# Editing a nanobody against a bacterial DUF4440 protein

The target is a bacterial DUF4440 domain-containing protein, and the sequence used here may be a single domain of it.

Target sequence: MDFKTVIELEKKLLDPSVRKDSTAVDQLLDDSFIEFGTSGRTYDKKIIVERLSEEAPAVVEAYDFSAVQLAPDVIQLRFKTRRRTEDGSLTASLRSSIWKKSGQNWKMIFHQGTKTIP

The site spans helices, strands and loops, mixing hydrophobic side chains with charged ones. The binder is a 124-residue nanobody (VHH).

Starting nanobody: QVQLQESGGGLVQTGGSLRLSCKASGRTSGLDTMAWSRQAPGKQREFVASIDVDFAPTYYSGSVKGRFTVSRDNAKETVYLQMNDLKPEDSAVYYCAAREDLGYLLFSVRYNYWGRGTQVTVSS

Here is the predicted structure of the unmutated complex.
């Protein structure tokens, strides 16, 4: 089931063990991948792959997923995330990811987050 | 790319009040949380209070809750710490800190920027 498959891939990108493996992250991101960050910055695949191996481990909770078929090979995920800072403060975001099937594999082509009340 | 400068420290008597300020400058549009921490001689730095830059929820350590208030003036990029009913154990160097939201796949949960601190001394 493509919706369940893509949701599992989204969660895989948040798994600390996967995030330490730049090859695994590279295989989940399309070469054209772009993220619009909640701070207004833009990130591409090269920046993400280069820096993930140096990032401190973090756990992000993702929940309340819904999926929309935008085209035969294009799925949009809509979901929420929560992150806890070292002092116990929470940050929360509403998120949208677009995944496109490339051959037999789904790859993320776009992500955007909007900060919300935790 | 963000600089934080604290001010307002000084000497105050037990039971007194002090207001600290932290001005953020540089590329501040990406900040999502600002906070105060403190460090007394010979002790580890400890969290005091934080404020969400956009939505203004605040968080406090148990030792200061009810006595300290963190607030923000969005127009001036400044965070304040109003400290009331001060006690000798509140004596410390107070540091301002900020966290930049780096996005979804490059997120760090640690504070990225720290000020140089301002001394607060509470006398008996």
């Amino acid at each position: 089931m493509d919706f369940k498959t893509v949701i599992e891939l989204e969660k895989k990108l948040l798994d600390p063990s996967v995030r330490k493996d730049s090859t695994a992250v590279d295989q989940l991101l399309d070469d054209s991948f772009i993220e619009f960050g909640t701070s207004g910055r833009t990130y591409d695949k090269k920046i993400i792959v280069e820096r993930l191996s140096e990032e401190a481990p973090a756990v992000v909770e993702a929940y309340d997923f819904s999926a929309v078929q935008l085209a035969p090979d294009v799925i949009q995920l809509r979901f929420k995330t929560r992150r806890r800072t070292e002092d116990g403060s929470l940050t929360a975001s509403l998120r949208s990811s677009i995944w496109k099937k490339s051959g037999q594999n789904w790859k993320m082509i776009f992500h955007q987050g909007t900060k919300t009340i935790p | 790319q963000v600089q934080l400068q604290e001010s307002g420290g000084g000497l105050v008597q037990t039971g007194g009040s002090l207001r600290l300020s932290c001005k953020a400058s540089g590329r501040t549009s990406g900040l999502d949380t600002m906070a105060w921490s403190r460090q007394a001689p010979g002790k580890q730095r400890e969290f005091v209070a934080s404020i969400d830059v956009d939505f203004a929820p605040t968080y406090y350590s148990g030792s200061v809750k009810g006595r300290f208030t963190v607030s923000r003036d969005n127009a001036k990029e400044t965070v304040y710490l109003q400290m009331n009913d001060l006690k000798p154990e509140d004596s410390a160097v107070y540091y301002c800190a900020a966290r930049e939201d780096l996005g979804y796949l490059l997120f760090s949960v640690r504070y990225n920027y720290w000020g140089r601190g301002t001394q607060v001394t509470v006398s008996s």

Residues are numbered sequentially along each chain, with no antibody numbering scheme. All structures and binding outcomes here come from computation rather than experiment. Each step edits the template, meaning the best nanobody so far, which is initially the starting design.

## 1. L102→Q

In the binder's CDR3, L102 hydrogen-bonds through its backbone to target Y43. With glutamine there, the design ranks about the same, and the template stays. Q102 only grazes Y43, and the binder loses some packing against target T85 and D87. Neither the leucine side chain nor that packing seems to contribute much.

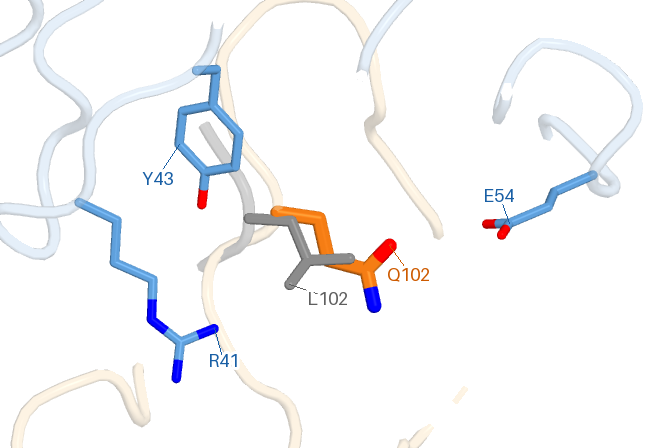
L102→Q beside target R41, Y43 and E54, with the old side chain in gray, the new one in orange and target residues in blue. Dashes in these pictures mark polar contacts in a single prediction; the text goes by what most predictions agree on, which may be fewer bonds.

## 2. D101→P

Proline replaces the neighbouring CDR3 residue, D101, which hydrogen-bonds to target T38. Predicted affinity rises, and this design becomes the template.

P101 rests against target S39. Nearby, binder E100 gains packing with target R41, and the backbone of binder G103 bonds to target Y43. Proline restricts backbone rotation, so it may favor a loop shape worth more than the lost hydrogen bond.

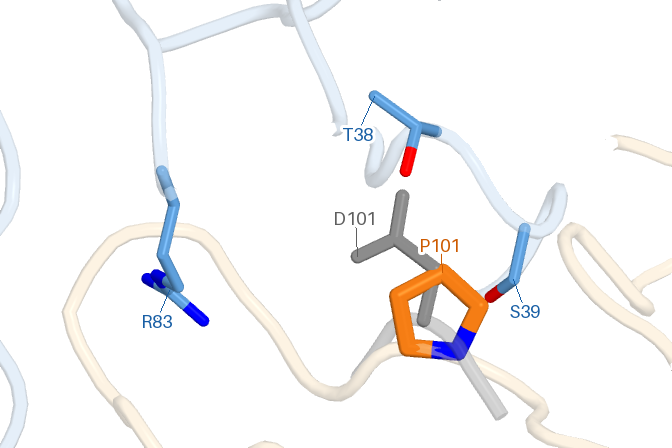
D101→P with target T38, S39 and R83.

## 3. F55→M

F55, in CDR2, lies across target K115, T116 and I117. Changing it to methionine is predicted to diminish binding sharply, so the edit is dropped. The nanobody can no longer be placed reliably, leaving no new contacts to read. A flexible chain may be a poor substitute for a flat ring on this stretch.

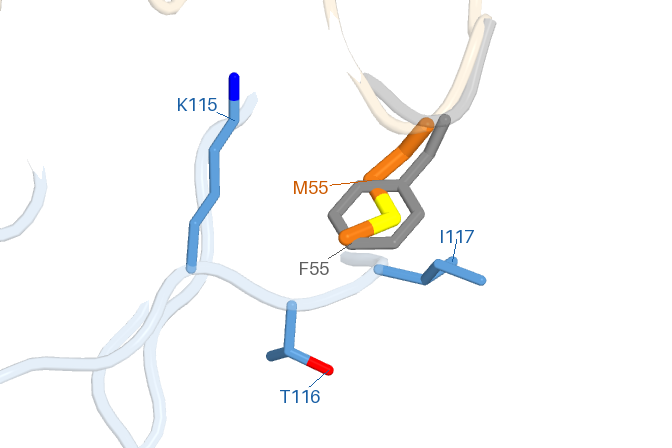
F55→M with target K115, T116 and I117.

## 4. D52→L and D54→E

Both of these CDR2 aspartates form salt bridges with target K115. The design with leucine and glutamate ranks lower and is set aside.

L52 touches target T91 and P118, while E54 still lies against K115, but neither forms a salt bridge. Lost charge pairing is the likely cost, though the edits cannot be judged separately. In this model, keeping a negative charge at 54 is not enough to keep its bridge.

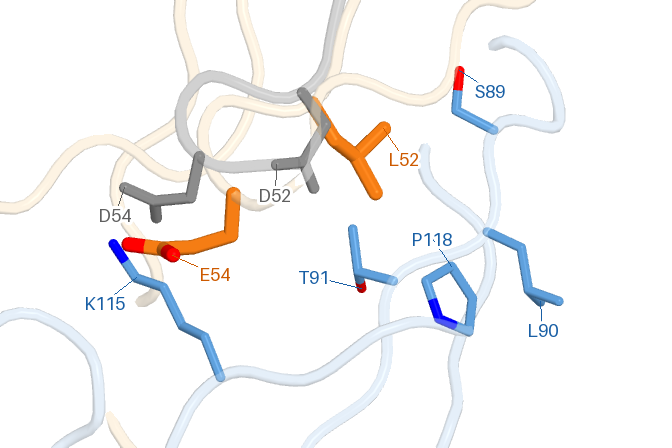
D52→L and D54→E among target S89, L90, T91, K115 and P118.

## 5. D32→E and Y104→F

D32, in CDR1, lies against target K115 and makes a backbone hydrogen bond to it. Y104, in CDR3, sits among target E10, L14, F79, R95 and H111, with a hydrogen bond to E10 and a backbone bond to E35. With both edits, predicted affinity is lower, and the template is unchanged.

E32 keeps its K115 contacts and adds a salt bridge to target R83. F104 occupies the same pocket but, lacking a hydroxyl, loses E10. That loss may outweigh the new bridge, although E32 could carry a cost of its own.

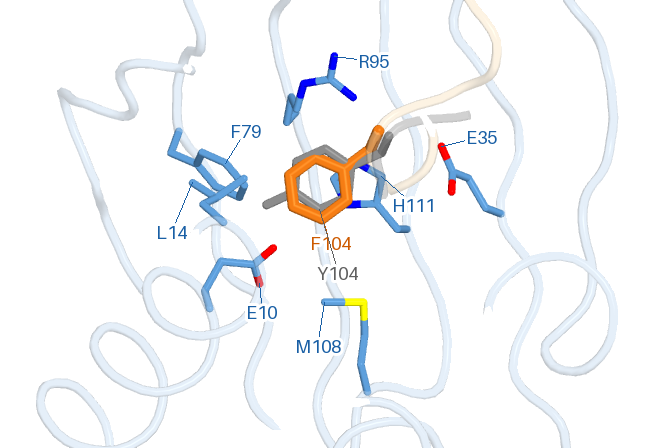
Y104→F surrounded by target E10, L14, F79, R95 and H111.

## 6. D54→A and Y104→E

Alanine replaces the binder's D54, a salt-bridge partner of target K115, and glutamate replaces the Y104 ring that sits among target L14, F79 and H111. Predicted affinity falls steeply, and neither edit is kept.

A54 makes no lasting contact. E104 pairs with target R95 and hydrogen-bonds to T38 and S93, but leaves L14 and F79. New polar contacts apparently cannot repay the combined loss of a buried ring and a bridge to K115.

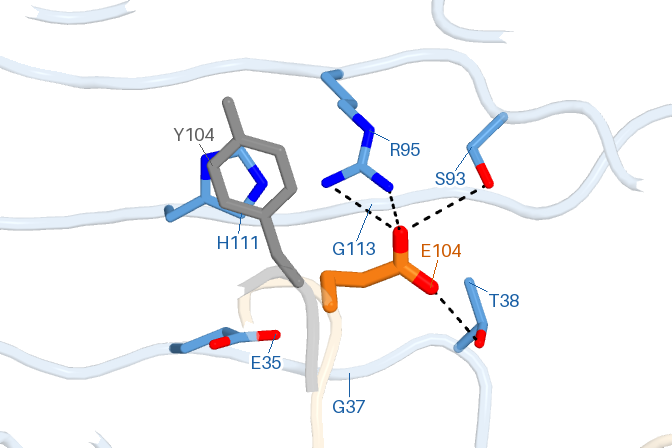
Y104→E with target E35, T38, S93 and R95.

## 7. D52→H and F107→I

Binder D52 pairs with target K115, while F107 in CDR3 contacts target L14, R19, V60 and R83. The design with histidine and isoleucine is predicted to bind far worse and is discarded. Its position on the target is too uncertain to assign contacts. The missing negative charge, the missing aromatic ring or both could be responsible.

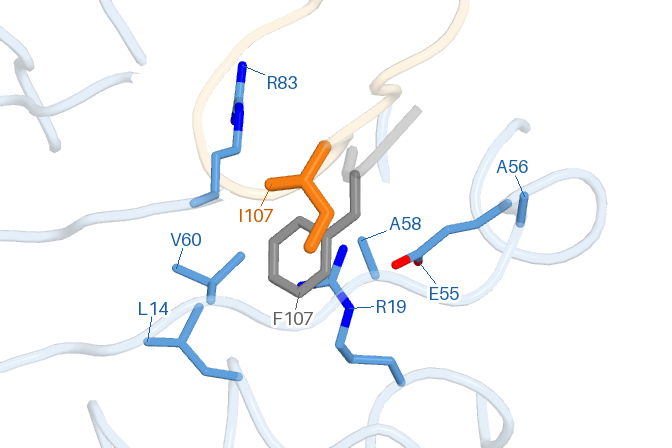
F107→I near target L14, R19, V60 and R83.

## 8. G30→Q

G30, in CDR1, only brushes target S39. With glutamine here the design ranks far lower, so glycine stays.

Q30 makes glancing contact with target S39 and R41, and binder E100 loses its packing against R41. These small changes do not explain so large a drop. The loop may need a backbone conformation that glycine adopts more easily.

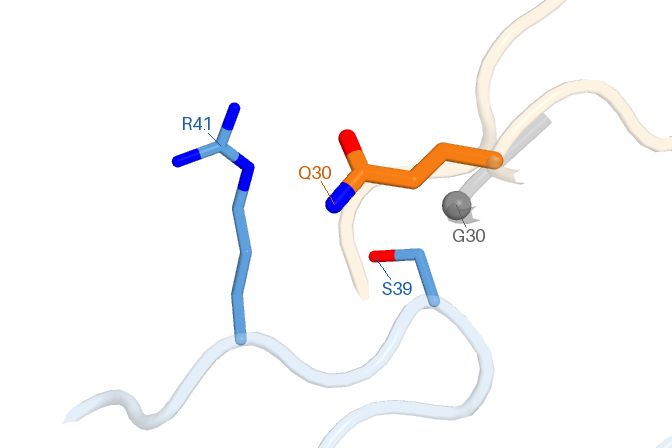
G30→Q beside target S39 and R41.

## 9. Y59→F

This edit removes the hydroxyl from Y59, a CDR2 residue resting on target S89 and L90. Predicted affinity is essentially unchanged, and the template keeps tyrosine. F59 lies along target D87, G88 and S89, while binder S50 loses its hydrogen bond to S89. The ring alone appears sufficient here.

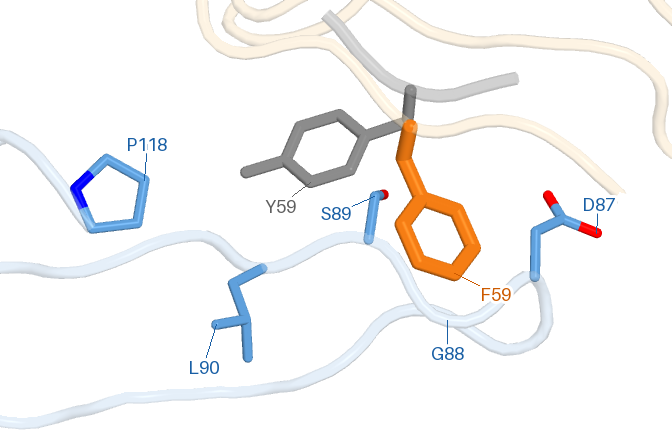
Y59→F alongside target D87, G88, S89 and L90.

## 10. Y104→L and L105→Y

These edits swap adjacent CDR3 residues. Y104 fills the pocket by target E10, F79 and H111, while L105 nestles against target L13, L29 and I48 and bonds through its backbone to R19. The swap is predicted to diminish binding greatly and is not carried forward.

L104 touches only target I48, and Y105 reaches L13, R95 and H111 without restoring the bond to E10. The loop's composition is the same, which suggests that each pocket needs its own side-chain shape, delivered from a particular position.

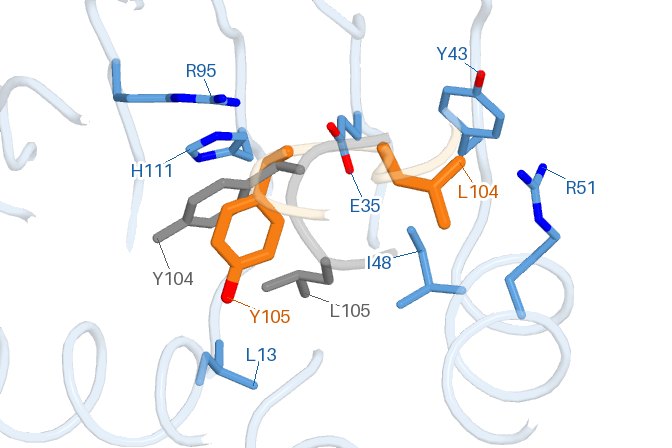
Y104→L and L105→Y with target L13, I48, R95 and H111.

## 11. D52→G

Glycine removes the side chain of binder D52, which forms a salt bridge with target K115. Predicted affinity is much lower, and the template stands.

No dependable bound arrangement emerges. This edit isolates position 52 and points to the aspartate as important, probably for its charge, though glycine may also loosen CDR2. The losses in steps 4 and 7 fit that reading.

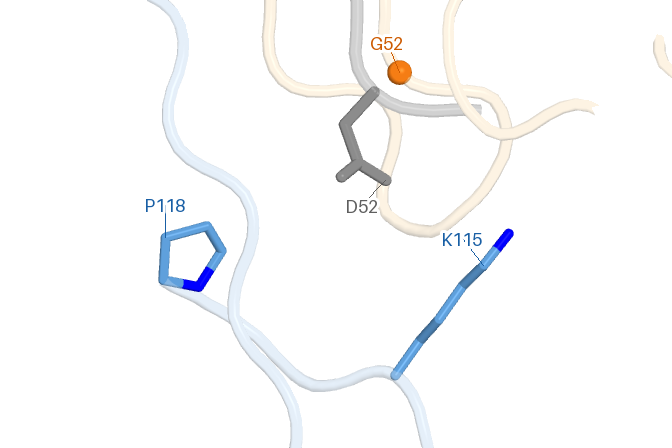
D52→G with target K115 and P118.

## 12. P101→Y

Tyrosine replaces the binder proline adopted in step 2, which rests against target S39. The result ranks far lower, so proline remains.

Y101 only skims target Y43. Binder E100 loses its packing with target S39 and R41, as does binder D32 with target K115. The bulky ring gains little, and giving up proline's constraint may unsettle its neighbours.

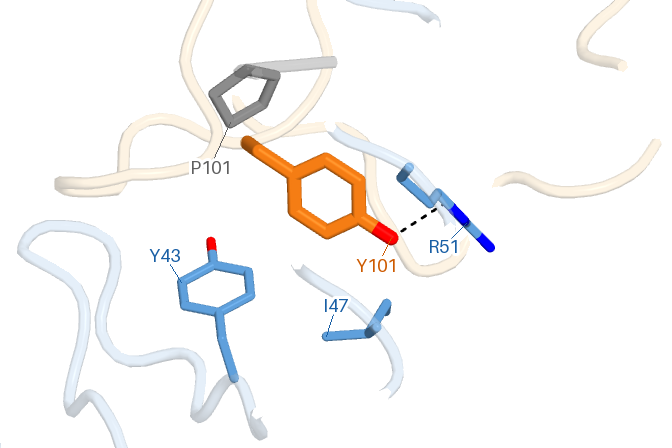
P101→Y near target Y43, I47 and R51, with the old binder superimposed on the new pose.

## 13. D32→E and P101→D

Binder D32, which contacts target K115, is lengthened, and P101, against target S39, returns to aspartate. This pair is predicted to bind much worse and is dropped.

E32 bridges to target R83 but leaves K115. D101 hydrogen-bonds to target T38, S39 and Y43, yet the binder's E100 and G103 contacts gained in step 2 disappear. This fits a loop-shaping role for proline, although E32 may share the blame.

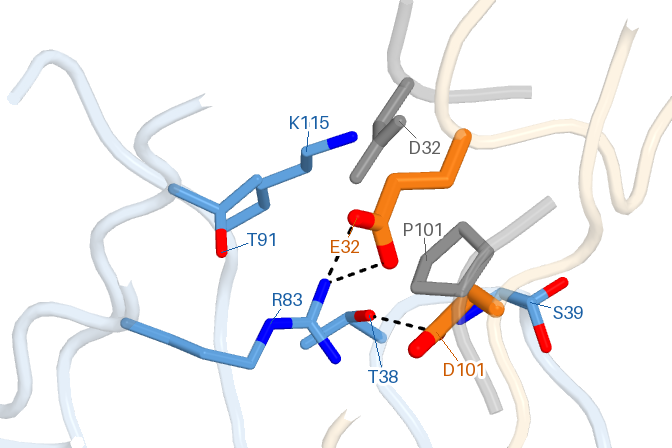
P101→D and D32→E with target T38, S39, R83, T91 and K115.

## 14. P57→L and V109→D

The binder's P57, in CDR2, scarcely reaches target P118, and its V109, in CDR3, leans on target T85. Together, leucine and aspartate are predicted to boost binding, and both enter the template.

L57 now sits against P118. D109 keeps the T85 contact and adds a salt bridge to target R83, while binder S50 loses its bond to target S89. Fuller hydrophobic contact and the new charge pair are both plausible contributors, and this step does not separate them.

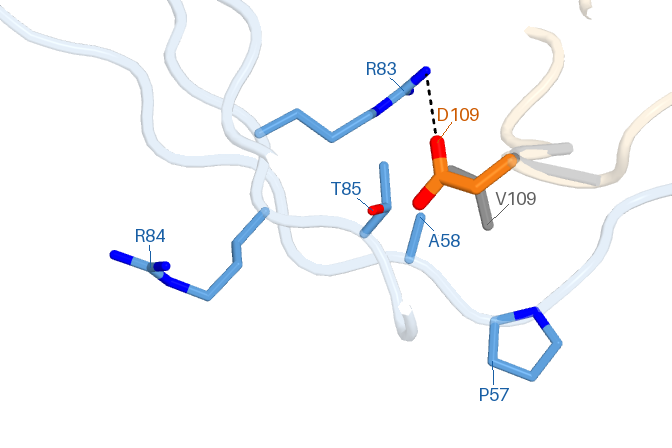
V109→D with target A58, R83, R84 and T85.

## 15. L105→F and Y113→R

In CDR3, L105 sits among target L13, L29 and I48, and Y113 lightly touches target R41. With phenylalanine and arginine in their places, predicted affinity falls, and the template holds.

F105 keeps those contacts and adds target F33 and M108, but binder F107 loses target L14. R113 brings a positive charge close to R41, which loses its packing with binder E100. Charge repulsion, crowding by the larger ring or both may explain the result.

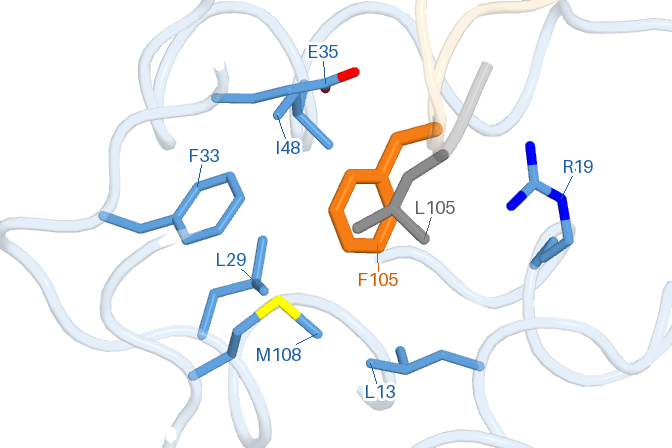
L105→F among target L13, L29, F33, I48 and M108.

## 16. F55→N and D109→A

Binder F55 covers target K115 through I117, and D109 pairs with target R83 while touching T85. Substituting asparagine and alanine gives a design that ranks far lower, and neither edit survives.

N55 retains only I117, and A109 only T85. Losing both the aromatic cover and the salt bridge probably accounts for the drop, in line with the sensitivity of position 55 in step 3.

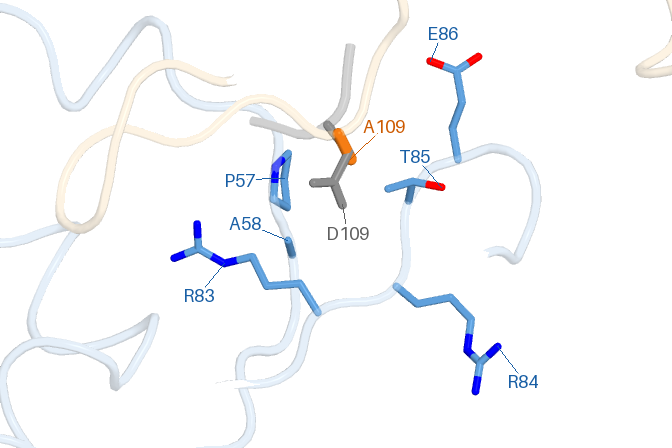
D109→A with target R83, R84, T85 and E86.

## 17. F107→Y and R110→K

In the template's CDR3, F107 contacts target L14, R19 and V60, while R110 has no consistent partner. With tyrosine and lysine, predicted affinity is higher, and the design becomes the template.

Y107 lies against target A58, V60 and R83, hydrogen-bonds to T91 and pairs its backbone with that of A58. K110 forms a salt bridge with target E55. Both edits preserve the character of the side chain while finding a polar partner, so either or both may supply the gain.

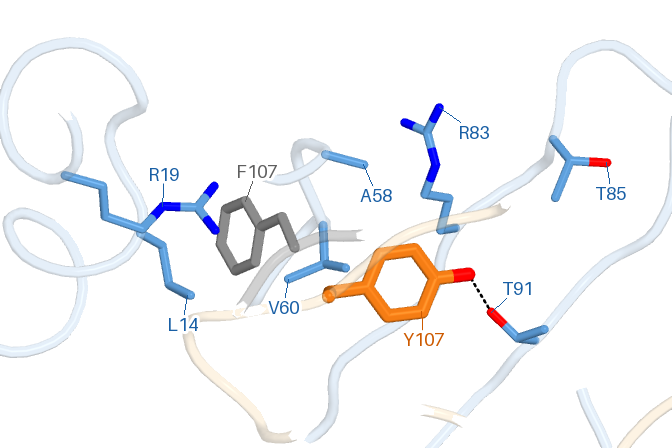
F107→Y with target A58, V60, R83 and T91.

## The final design

The best design comes from step 17 and carries P57→L, D101→P, F107→Y, V109→D and R110→K. It is predicted to bind far better than the starting nanobody, and its interface is modelled with confidence.

Final nanobody: QVQLQESGGGLVQTGGSLRLSCKASGRTSGLDTMAWSRQAPGKQREFVASIDVDFALTYYSGSVKGRFTVSRDNAKETVYLQMNDLKPEDSAVYYCAAREPLGYLLYSDKYNYWGRGTQVTVSS

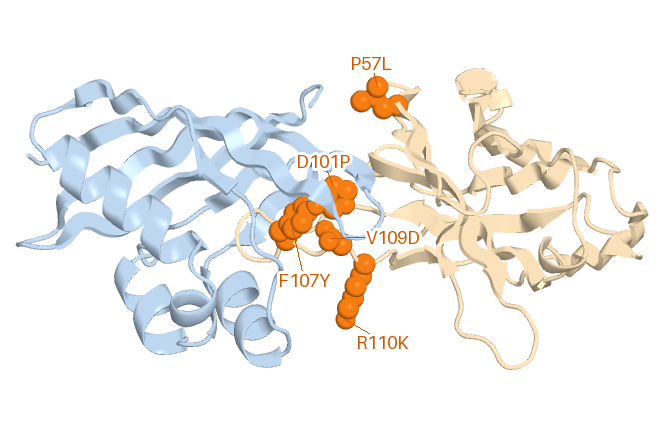
The whole final complex, with the target in pale blue, the binder in pale orange and side chains that differ from the start as orange spheres.

## What this target wants from a binder

The predictions favor a CDR3 with a closely fitted hydrophobic core. Tyrosine at binder position 104 fills the pocket by target L14, F79 and H111 and bonds to E10. Leucines at 105 and 106 cover the patch around target I48, and an aromatic ring at 107, tyrosine in the best design, meets target V60. Proline at 101 appears to shape this loop.

Around the core, the predictions favor complementary charges: binder D52 and D54 with target K115, binder E100 with target R41, binder D109 with target R83, and binder K110 with target E55. CDR2 does best with phenylalanine at 55 along the target's C-terminal stretch, accompanied by leucine at 57. Binder position 59 tolerates phenylalanine, and 102 tolerates glutamine.

The predictions argue against replacing binder G30, D52, F55 or P101. Less directly, because the evidence comes from paired edits, they also disfavor changing Y104, enlarging L105, lengthening D32 or adding positive charge near target R41. Extra hydrogen bonds and salt bridges are not expected to help when they come at the expense of the core's fit or the loop's shape.